Editing a minibinder against a Methanolobus nucleotide hydrolase

The target was a putative 2'-deoxynucleoside 5'-phosphate N-hydrolase 1 from Methanolobus.

Target sequence: MKVFLSASIRGGRQMLSTYIEMCAYLQESGYQVPSWHVADPELEKTESLLTEQEIYIRDMEFLEKSDCMIAEVSTPSIGVGYEVCSALHRDMPVMCLYTPEANVSAMILGDERIICREYDSIGSMKKEIDDFLNSVNKP

Starting binder, 89 residues: SALEEALKRASIKELTMAFFHYLGLAKQITANGGPADPDAIEYKGNVYLVLRQMAKDITSNGKKDAARRQRYLDVAEETRQGIEAALRQ

Backbone model:
Amino acid sequence: MKVFLSASIRGGRQMLSTYIEMCAYLQESGYQVPSWHVADPELEKTESLLTEQEIYIRDMEFLEKSDCMIAEVSTPSIGVGYEVCSALHRDMPVMCLYTPEANVSAMILGDERIICREYDSIGSMKKEIDDFLNSVNKP
Amino acid sequence: SALEEALKRASIKELTMAFFHYLGLAKQITANGGPADPDAIEYKGNVYLVLRQMAKDITSNGKKDAARRQRYLDVAEETRQGIEAALRQ
Repeated sequence: MKVFLSASIRGGRQMLSTYIEMCAYLQESGYQVPSWHVADPELEKTESLLTEQEIYIRDMEFLEKSDCMIAEVSTPSIGVGYEVCSALHRDMPVMCLYTPEANVSAMILGDERIICREYDSIGSMKKEIDDFLNSVNKP
Repeated sequence: SALEEALKRASIKELTMAFFHYLGLAKQITANGGPADPDAIEYKGNVYLVLRQMAKDITSNGKKDAARRQRYLDVAEETRQGIEAALRQ
């Protein structure tokens, strides 16, 4: 099963360590993560090789190839919001994860199609990931 | 090689996706087994070939295109030097 991991790039990288933990946990659990680059510390260097259109094409291709989405939405990001909306229009299962102190948009929290889950530790984050992916794998 | 022939016919979209595919494999294997792992070296070689082809496909001589072409070539050379350094160990 392929999981699209969505997380802040241009909205800020202060939570990169969390994105790394999320990506590693998904891969260790046996899932493919087409969007692994979101957790790459060297991402800005790599993206300097690409035009804006090439970056957009890459992300939409990875989204199209994915079975579901997990988005970390604690850091506001136009790109994450765009990707969440795109996933919903493709009828993909979507979970959005955020910390207790996050100021998450009503566009996320108010959308009944999105599974919104708060986490306060890496452990509770992993539990929410497990619960979501178990629900996606059920017939 | 079969890869080089396929890359010559690839679109910019296919080259971009191939770049991230091989780069991702190379990084993952390097993290697990080190830079001298034969598979990491093979995938870095593939990254090199993709970057060279992306540079070749930029045929315009405008300042932005020349800078993009040179940037691909510079990263390709850095990749090649990294492979050589790993093989010396």

The site on the target was mostly helical, with intervening loops, and lay between Gln27 and Lys65. It mixed hydrophobic side chains, including Trp36, Leu49, Leu50 and Phe62, with charged ones such as Lys45, Glu54, Arg58 and Glu61.

All structures and outcomes here were computed from models of the binding interface, and none was measured. Each variant was compared with the best design so far, called the parent sequence. The first parent was the starting binder, which could not be placed on the target with confidence.

Variant 1 carried Phe20 to Ile and Lys27 to His in the binder's second helix; predicted affinity decreased relative to the parent sequence. The pair removed a phenyl ring and a dependable positive charge, but neither design had a reliable pose to show which loss mattered.

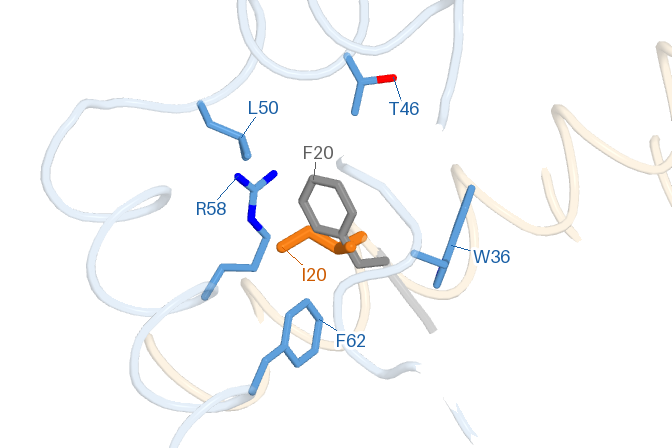
Binder Phe20 to Ile, with the old side chain in gray, the new one in orange, and target Trp36, Thr46, Leu50, Arg58 and Phe62 in blue. The close-ups each come from a single predicted structure, whose polar contacts are dashed; only those that persist from model to model count as bonds in the text.

Introduced into the binder's fourth helix, Arg68 to Ile compromised the computed affinity. A long, positively charged hydrogen-bond donor became a short, branched hydrocarbon. The binder's placement stayed uncertain, so no particular contact could be blamed.

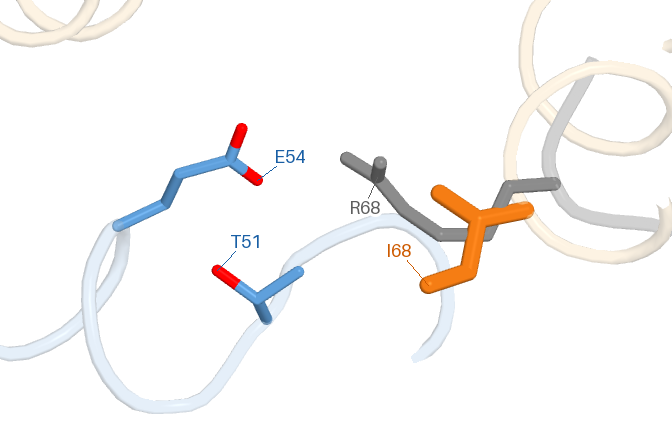
Binder Arg68 to Ile, with target Thr51 and Glu54.

The modelled grip of the variant with Phe19 to Val and Val75 to Leu loosened. One side chain shrank in the second helix while another grew in the fourth, and the unsettled complex gave no way to separate their effects.

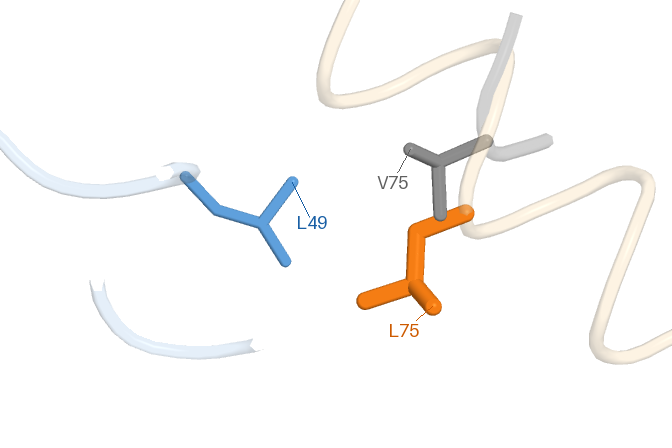
Binder Val75 to Leu, with target Leu49.

Here Val75 to Leu, made alone, kept predicted binding about steady. The pose remained unresolved and the edit was not kept. Its neutrality suggested that losing the binder's Phe19 ring had been the costly part of the preceding pair.

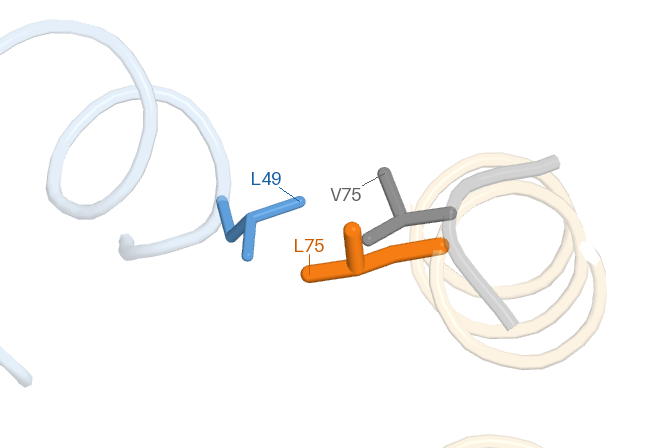
Binder Val75 to Leu as a single edit, beside target Leu49.

Swapping in Phe20 to Leu left a binder expected to be weaker. Leucine preserved hydrophobic character but lacked the broad, flat ring. Shape may therefore have mattered at this position, although there was no trustworthy complex in which to check.

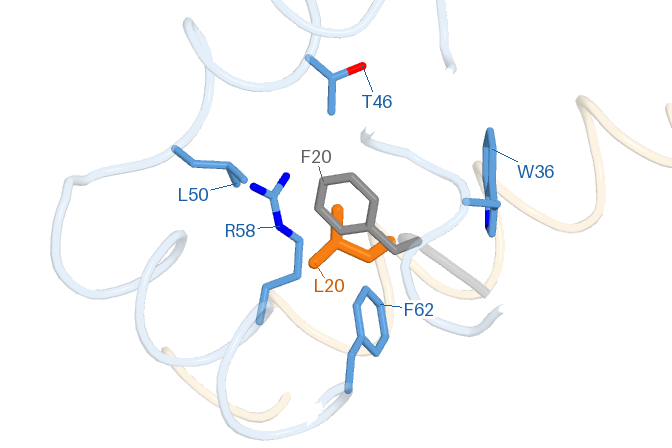
Binder Phe20 to Leu, with target Trp36, Thr46, Leu50, Arg58 and Phe62.

The entry for Arg68 to Trp was a predicted regression from the parent sequence, again without a well-defined binding mode. A large aromatic had now fallen short along with isoleucine, hinting that this binder position benefited from arginine's charge or flexible reach.

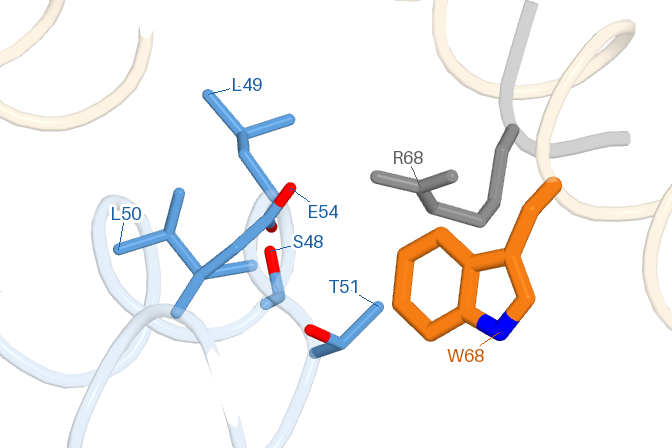
Binder Arg68 to Trp, with target Ser48, Leu49, Leu50, Thr51 and Glu54.

Variant 7 carried Leu23 to Ile in the binder's second helix; computed affinity decreased. Isoleucine branches closer to the backbone and is less favorable in a helix, which was a possible cause, but the contacts were too uncertain to interpret.

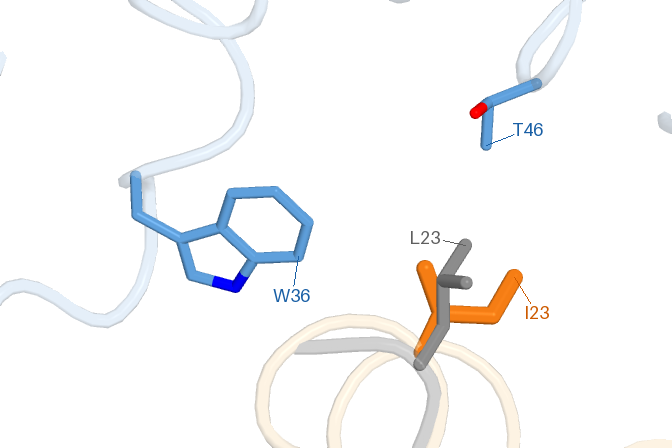
Binder Leu23 to Ile, with target Trp36 and Thr46.

Introduced together, Phe19 to Ile and Tyr72 to Ser compromised the predicted affinity. The binder lost an aromatic ring from each of its second and fourth helices and still found no definite seat on the target. Neither edit could be singled out.

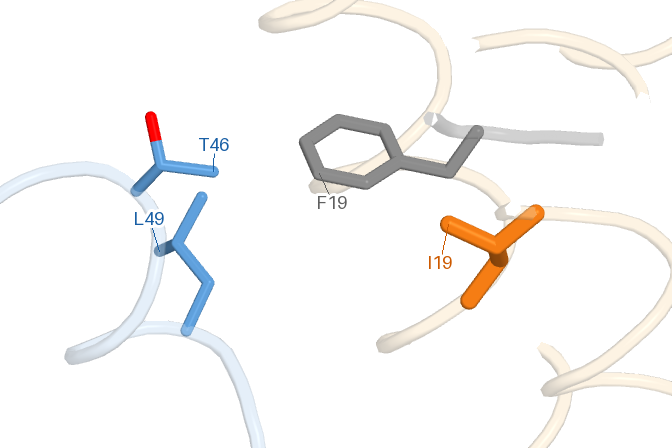
Binder Phe19 to Ile, with target Thr46 and Leu49.

The expected grip of the Phe20 to Lys variant loosened. Its orientation was unreliable, but a flexible, charged side chain had now joined the aliphatic ones in failing to match phenylalanine, consistent with a preference for the ring.

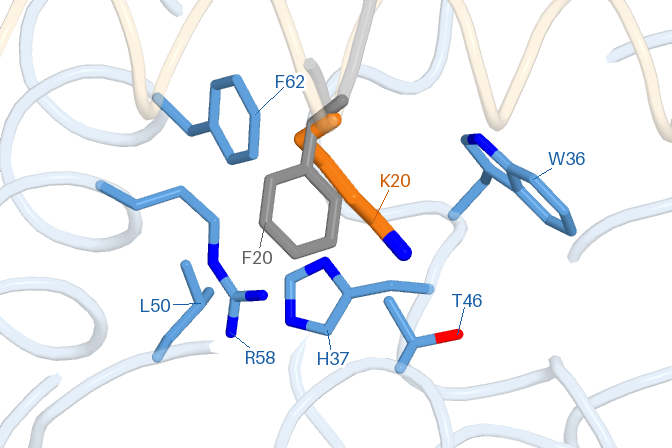
Binder Phe20 to Lys, with target Trp36, His37, Thr46, Leu50, Arg58 and Phe62.

Here Gly24 to Leu with Tyr72 to Glu lowered modelled binding. The second helix gained bulk and the fourth gained a negative charge, with no dependable contacts to explain the result. The starting binder remained the parent sequence.

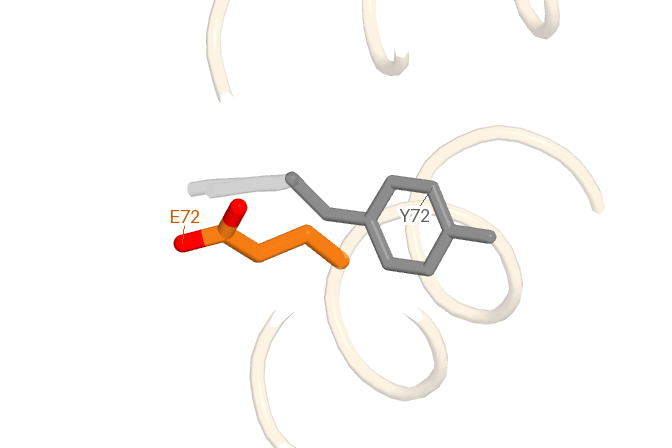
Binder Tyr72 to Glu, with the old binder laid onto the new pose and no target residue near enough to draw.

Swapping in Val75 to Ala left a binder predicted to be stronger. The complex now had a confident pose, in which binder Ala75 rested against target Leu49. Since leucine had made no difference here, the gain plausibly came from a small methyl group letting the target loop approach, or from alanine's strong preference for helices. This variant became the parent sequence.

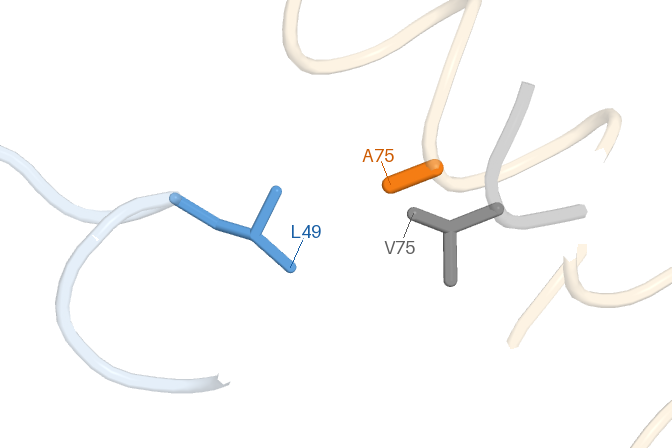
Binder Val75 to Ala, with target Leu49.

The entry for Lys13 to Glu, in the second helix, showed essentially no change in predicted binding. Both side chains lay against target Ile57 and Glu61, but the edit replaced a salt bridge to Glu61 with a close pair of negative charges. Elsewhere, binder Phe20 gained contact with target His37, while binder Thr16 lost contact with target Glu54. The bridge may have been worth little, or the repacking may have offset its loss. Lysine was retained.

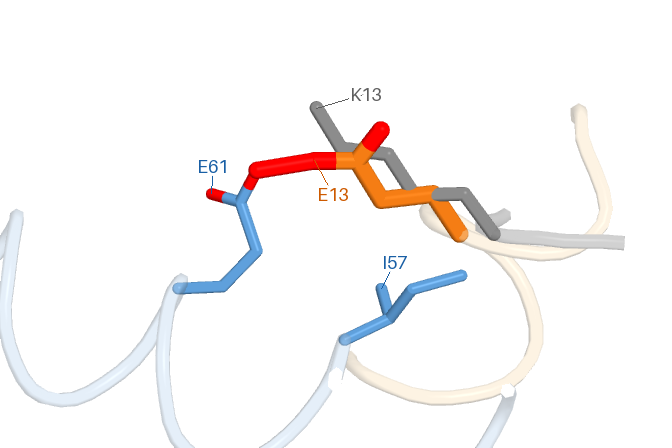
Binder Lys13 to Glu, with target Ile57 and Glu61.

Variant 13 carried Glu78 to Trp in the binder's fourth helix; predicted affinity decreased relative to the parent sequence. The glutamate had formed a salt bridge with target Lys45, which a bulky, neutral indole could not reproduce. Confidence in the pose was lost, suggesting that this charge pair helped position the binder.

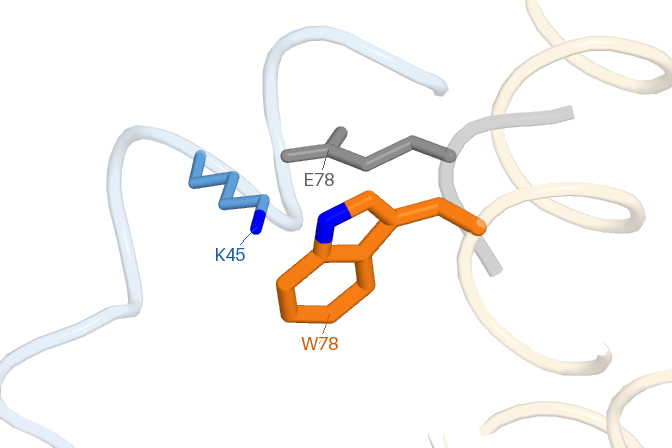
Binder Glu78 to Trp, with target Lys45.

Introduced into the second helix, Thr16 to Val and Gly24 to Tyr greatly improved the computed affinity. Binder Val16 packed against target Glu54, as threonine had. Binder Gly24 had only grazed target Trp36, whereas Tyr24 lay against it and formed a hydrogen bond with target Gln27. Filling that space with a hydroxyl-tipped ring was the more visible change, but neither edit was tested alone. Both were carried into the new parent sequence.

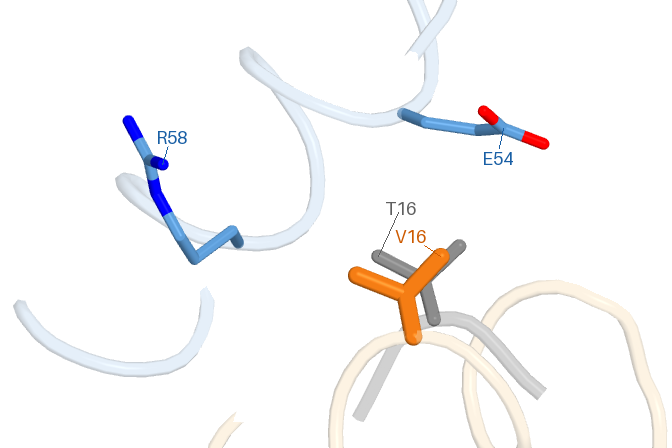
Binder Thr16 to Val, with target Glu54 and Arg58.

The modelled grip of the variant with Phe19 to Gln and Leu51 to Val loosened sharply. In the parent, binder Phe19 had pressed against target Thr46, and binder Leu51, in the third helix, had just brushed target Leu49. The variant could no longer be placed reliably. Trading the ring for a polar amide seemed the likelier cause, though the smaller valine could also have disturbed the binder's own packing.

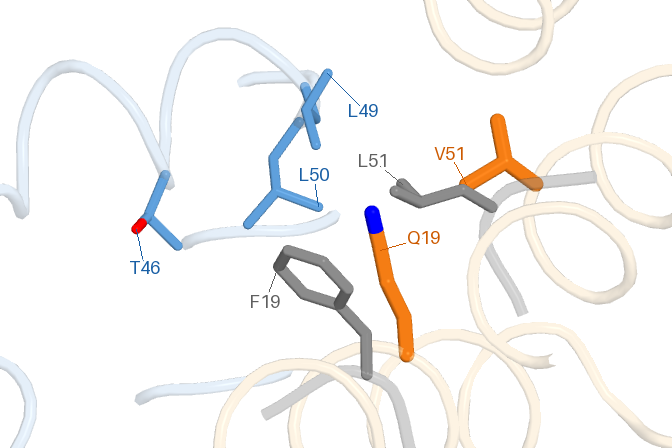
Binder Phe19 to Gln and Leu51 to Val, with target Thr46, Leu49 and Leu50.

Here Phe19 to Gln with Arg71 to Glu greatly lowered predicted binding. Binder Arg71, in the fourth helix, had made only glancing contact with target Ser48 and Leu49. With its charge reversed and the ring against target Thr46 removed, the pose again became uncertain. The shared glutamine edit was the natural suspect in both variants, although it was never isolated.

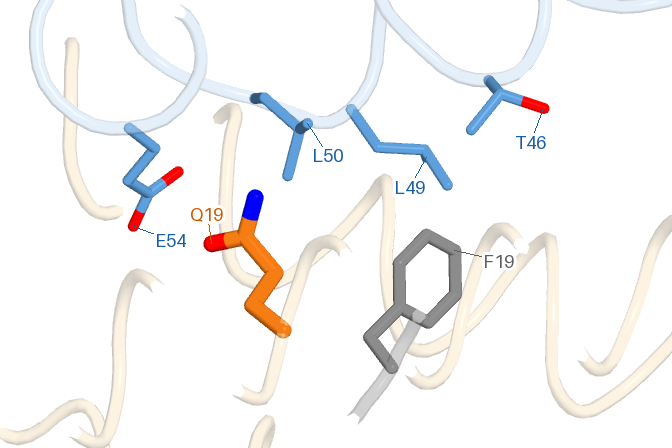
Binder Phe19 to Gln, with the variant laid onto the earlier design's pose beside target Thr46, Leu49, Leu50 and Glu54.

Swapping in Phe19 to Trp left a binder expected to be far weaker. The larger ring met target Leu49 and Leu50 instead of Thr46, while binder Met17 reached target Lys65 and binder Phe20 reached target His37. These added contacts did not explain so large a drop. Taken with the earlier replacements, the result suggested that position 19 needed phenylalanine's particular size and shape.

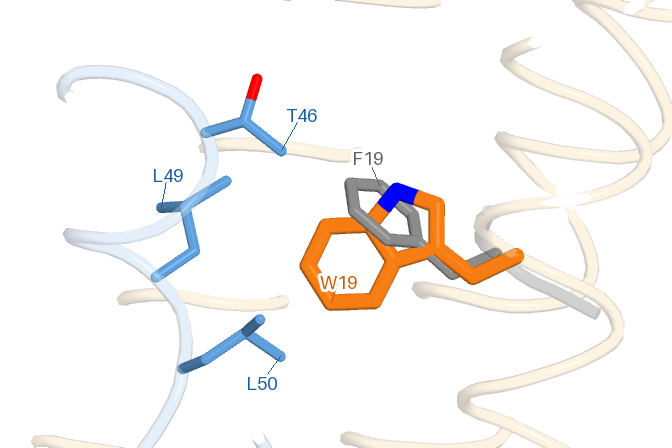
Binder Phe19 to Trp, with target Thr46, Leu49 and Leu50.

The entry for Phe20 to His with Tyr24 to Phe was a computed regression from the parent sequence. Binder Phe20 had contacted target Thr46, Leu50 and Arg58. On the target, the histidine kept Arg58, exchanged the other partners for Trp36, His37 and Phe62, and hydrogen-bonded to Trp36 and the Pro34 backbone. Binder Met17 also gained contact with target Arg58. Binder Phe24 stayed against target Trp36 but had no hydroxyl for target Gln27. Losing that bond, the original packing at position 20, or both may have outweighed the gains.

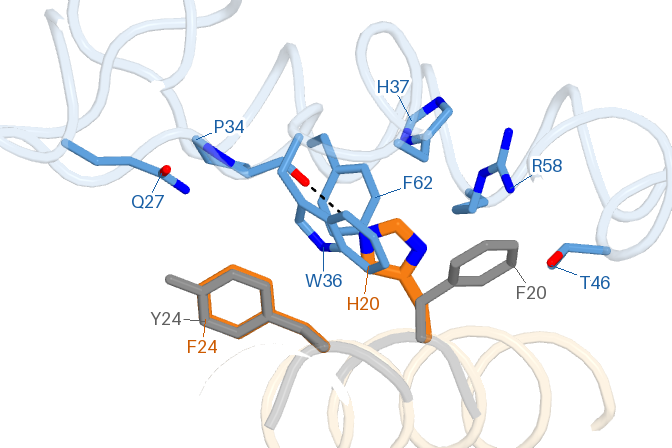
Binder Phe20 to His and Tyr24 to Phe, with target Gln27, Pro34, Trp36, His37, Thr46, Arg58 and Phe62.

Variant 19 carried Ile12 to Thr and Tyr72 to Ile; predicted affinity increased greatly. Binder Thr12 kept isoleucine's contact with target Glu54. Binder Ile72 still packed against target Leu49 but gave up tyrosine's hydrogen bonds to that residue's backbone and to target Glu54. Binder Arg68 now bonded to the Leu49 backbone and packed against the same residue, and binder Phe20 gained contact with target His37. The smaller side chain at 72 may have made room for the arginine, though the credit could not be divided between the edits. Both were kept.

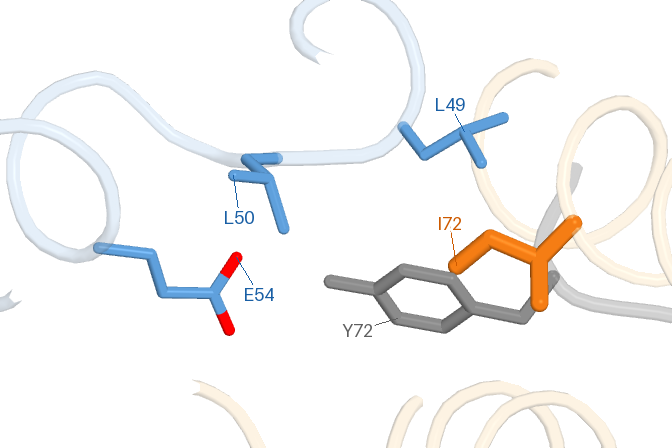
Binder Tyr72 to Ile, with target Leu49, Leu50 and Glu54.

This variant was the best overall and was predicted to bind far better than the starting binder. It carried Ile12 to Thr, Thr16 to Val, Gly24 to Tyr, Tyr72 to Ile and Val75 to Ala.

Final sequence: SALEEALKRASTKELVMAFFHYLYLAKQITANGGPADPDAIEYKGNVYLVLRQMAKDITSNGKKDAARRQRILDAAEETRQGIEAALRQ

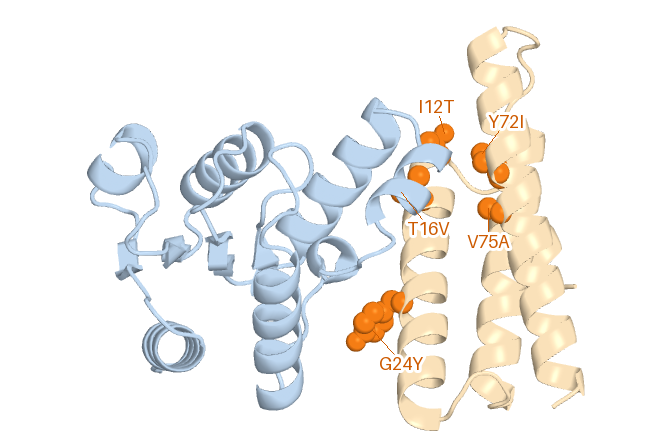
The whole final complex, with the target in pale blue, the binder in pale orange, and side chains that differ from the start as orange spheres.

The predictions favored an interface carried by the binder's second and fourth helices. On the second, they favored phenylalanine at 19 against target Thr46, phenylalanine at 20 among target His37, Thr46, Leu50 and Arg58, and tyrosine at 24 reaching target Trp36 and Gln27. Binder Leu23 and Lys27 also lay against Trp36, with the lysine forming salt bridges to target Asp40 and Glu42. Compact binder Thr12 and Val16 met target Glu54, and binder Met17 covered target Glu61 and Phe62. Binder Lys13 paired with target Glu61 but tolerated charge reversal.

On the fourth helix, the predictions favored modest nonpolar side chains, Ile72 and Ala75, around target Leu49, with charged residues on either side. Binder Arg68 bonded to the target's Leu49 backbone and paired with its Glu54, binder Arg71 bonded to the target's Ser48 backbone, and binder Glu78 paired with target Lys45.

The models disfavored replacing the binder's Phe19 or Phe20, even with another ring, changing Leu23 to isoleucine, and putting hydrophobic residues in place of Arg68 or Glu78. Extra bulk and extra hydrogen bonds were poor guides by themselves, and predicted binding appeared to depend more on how well each side chain fitted its patch of the target.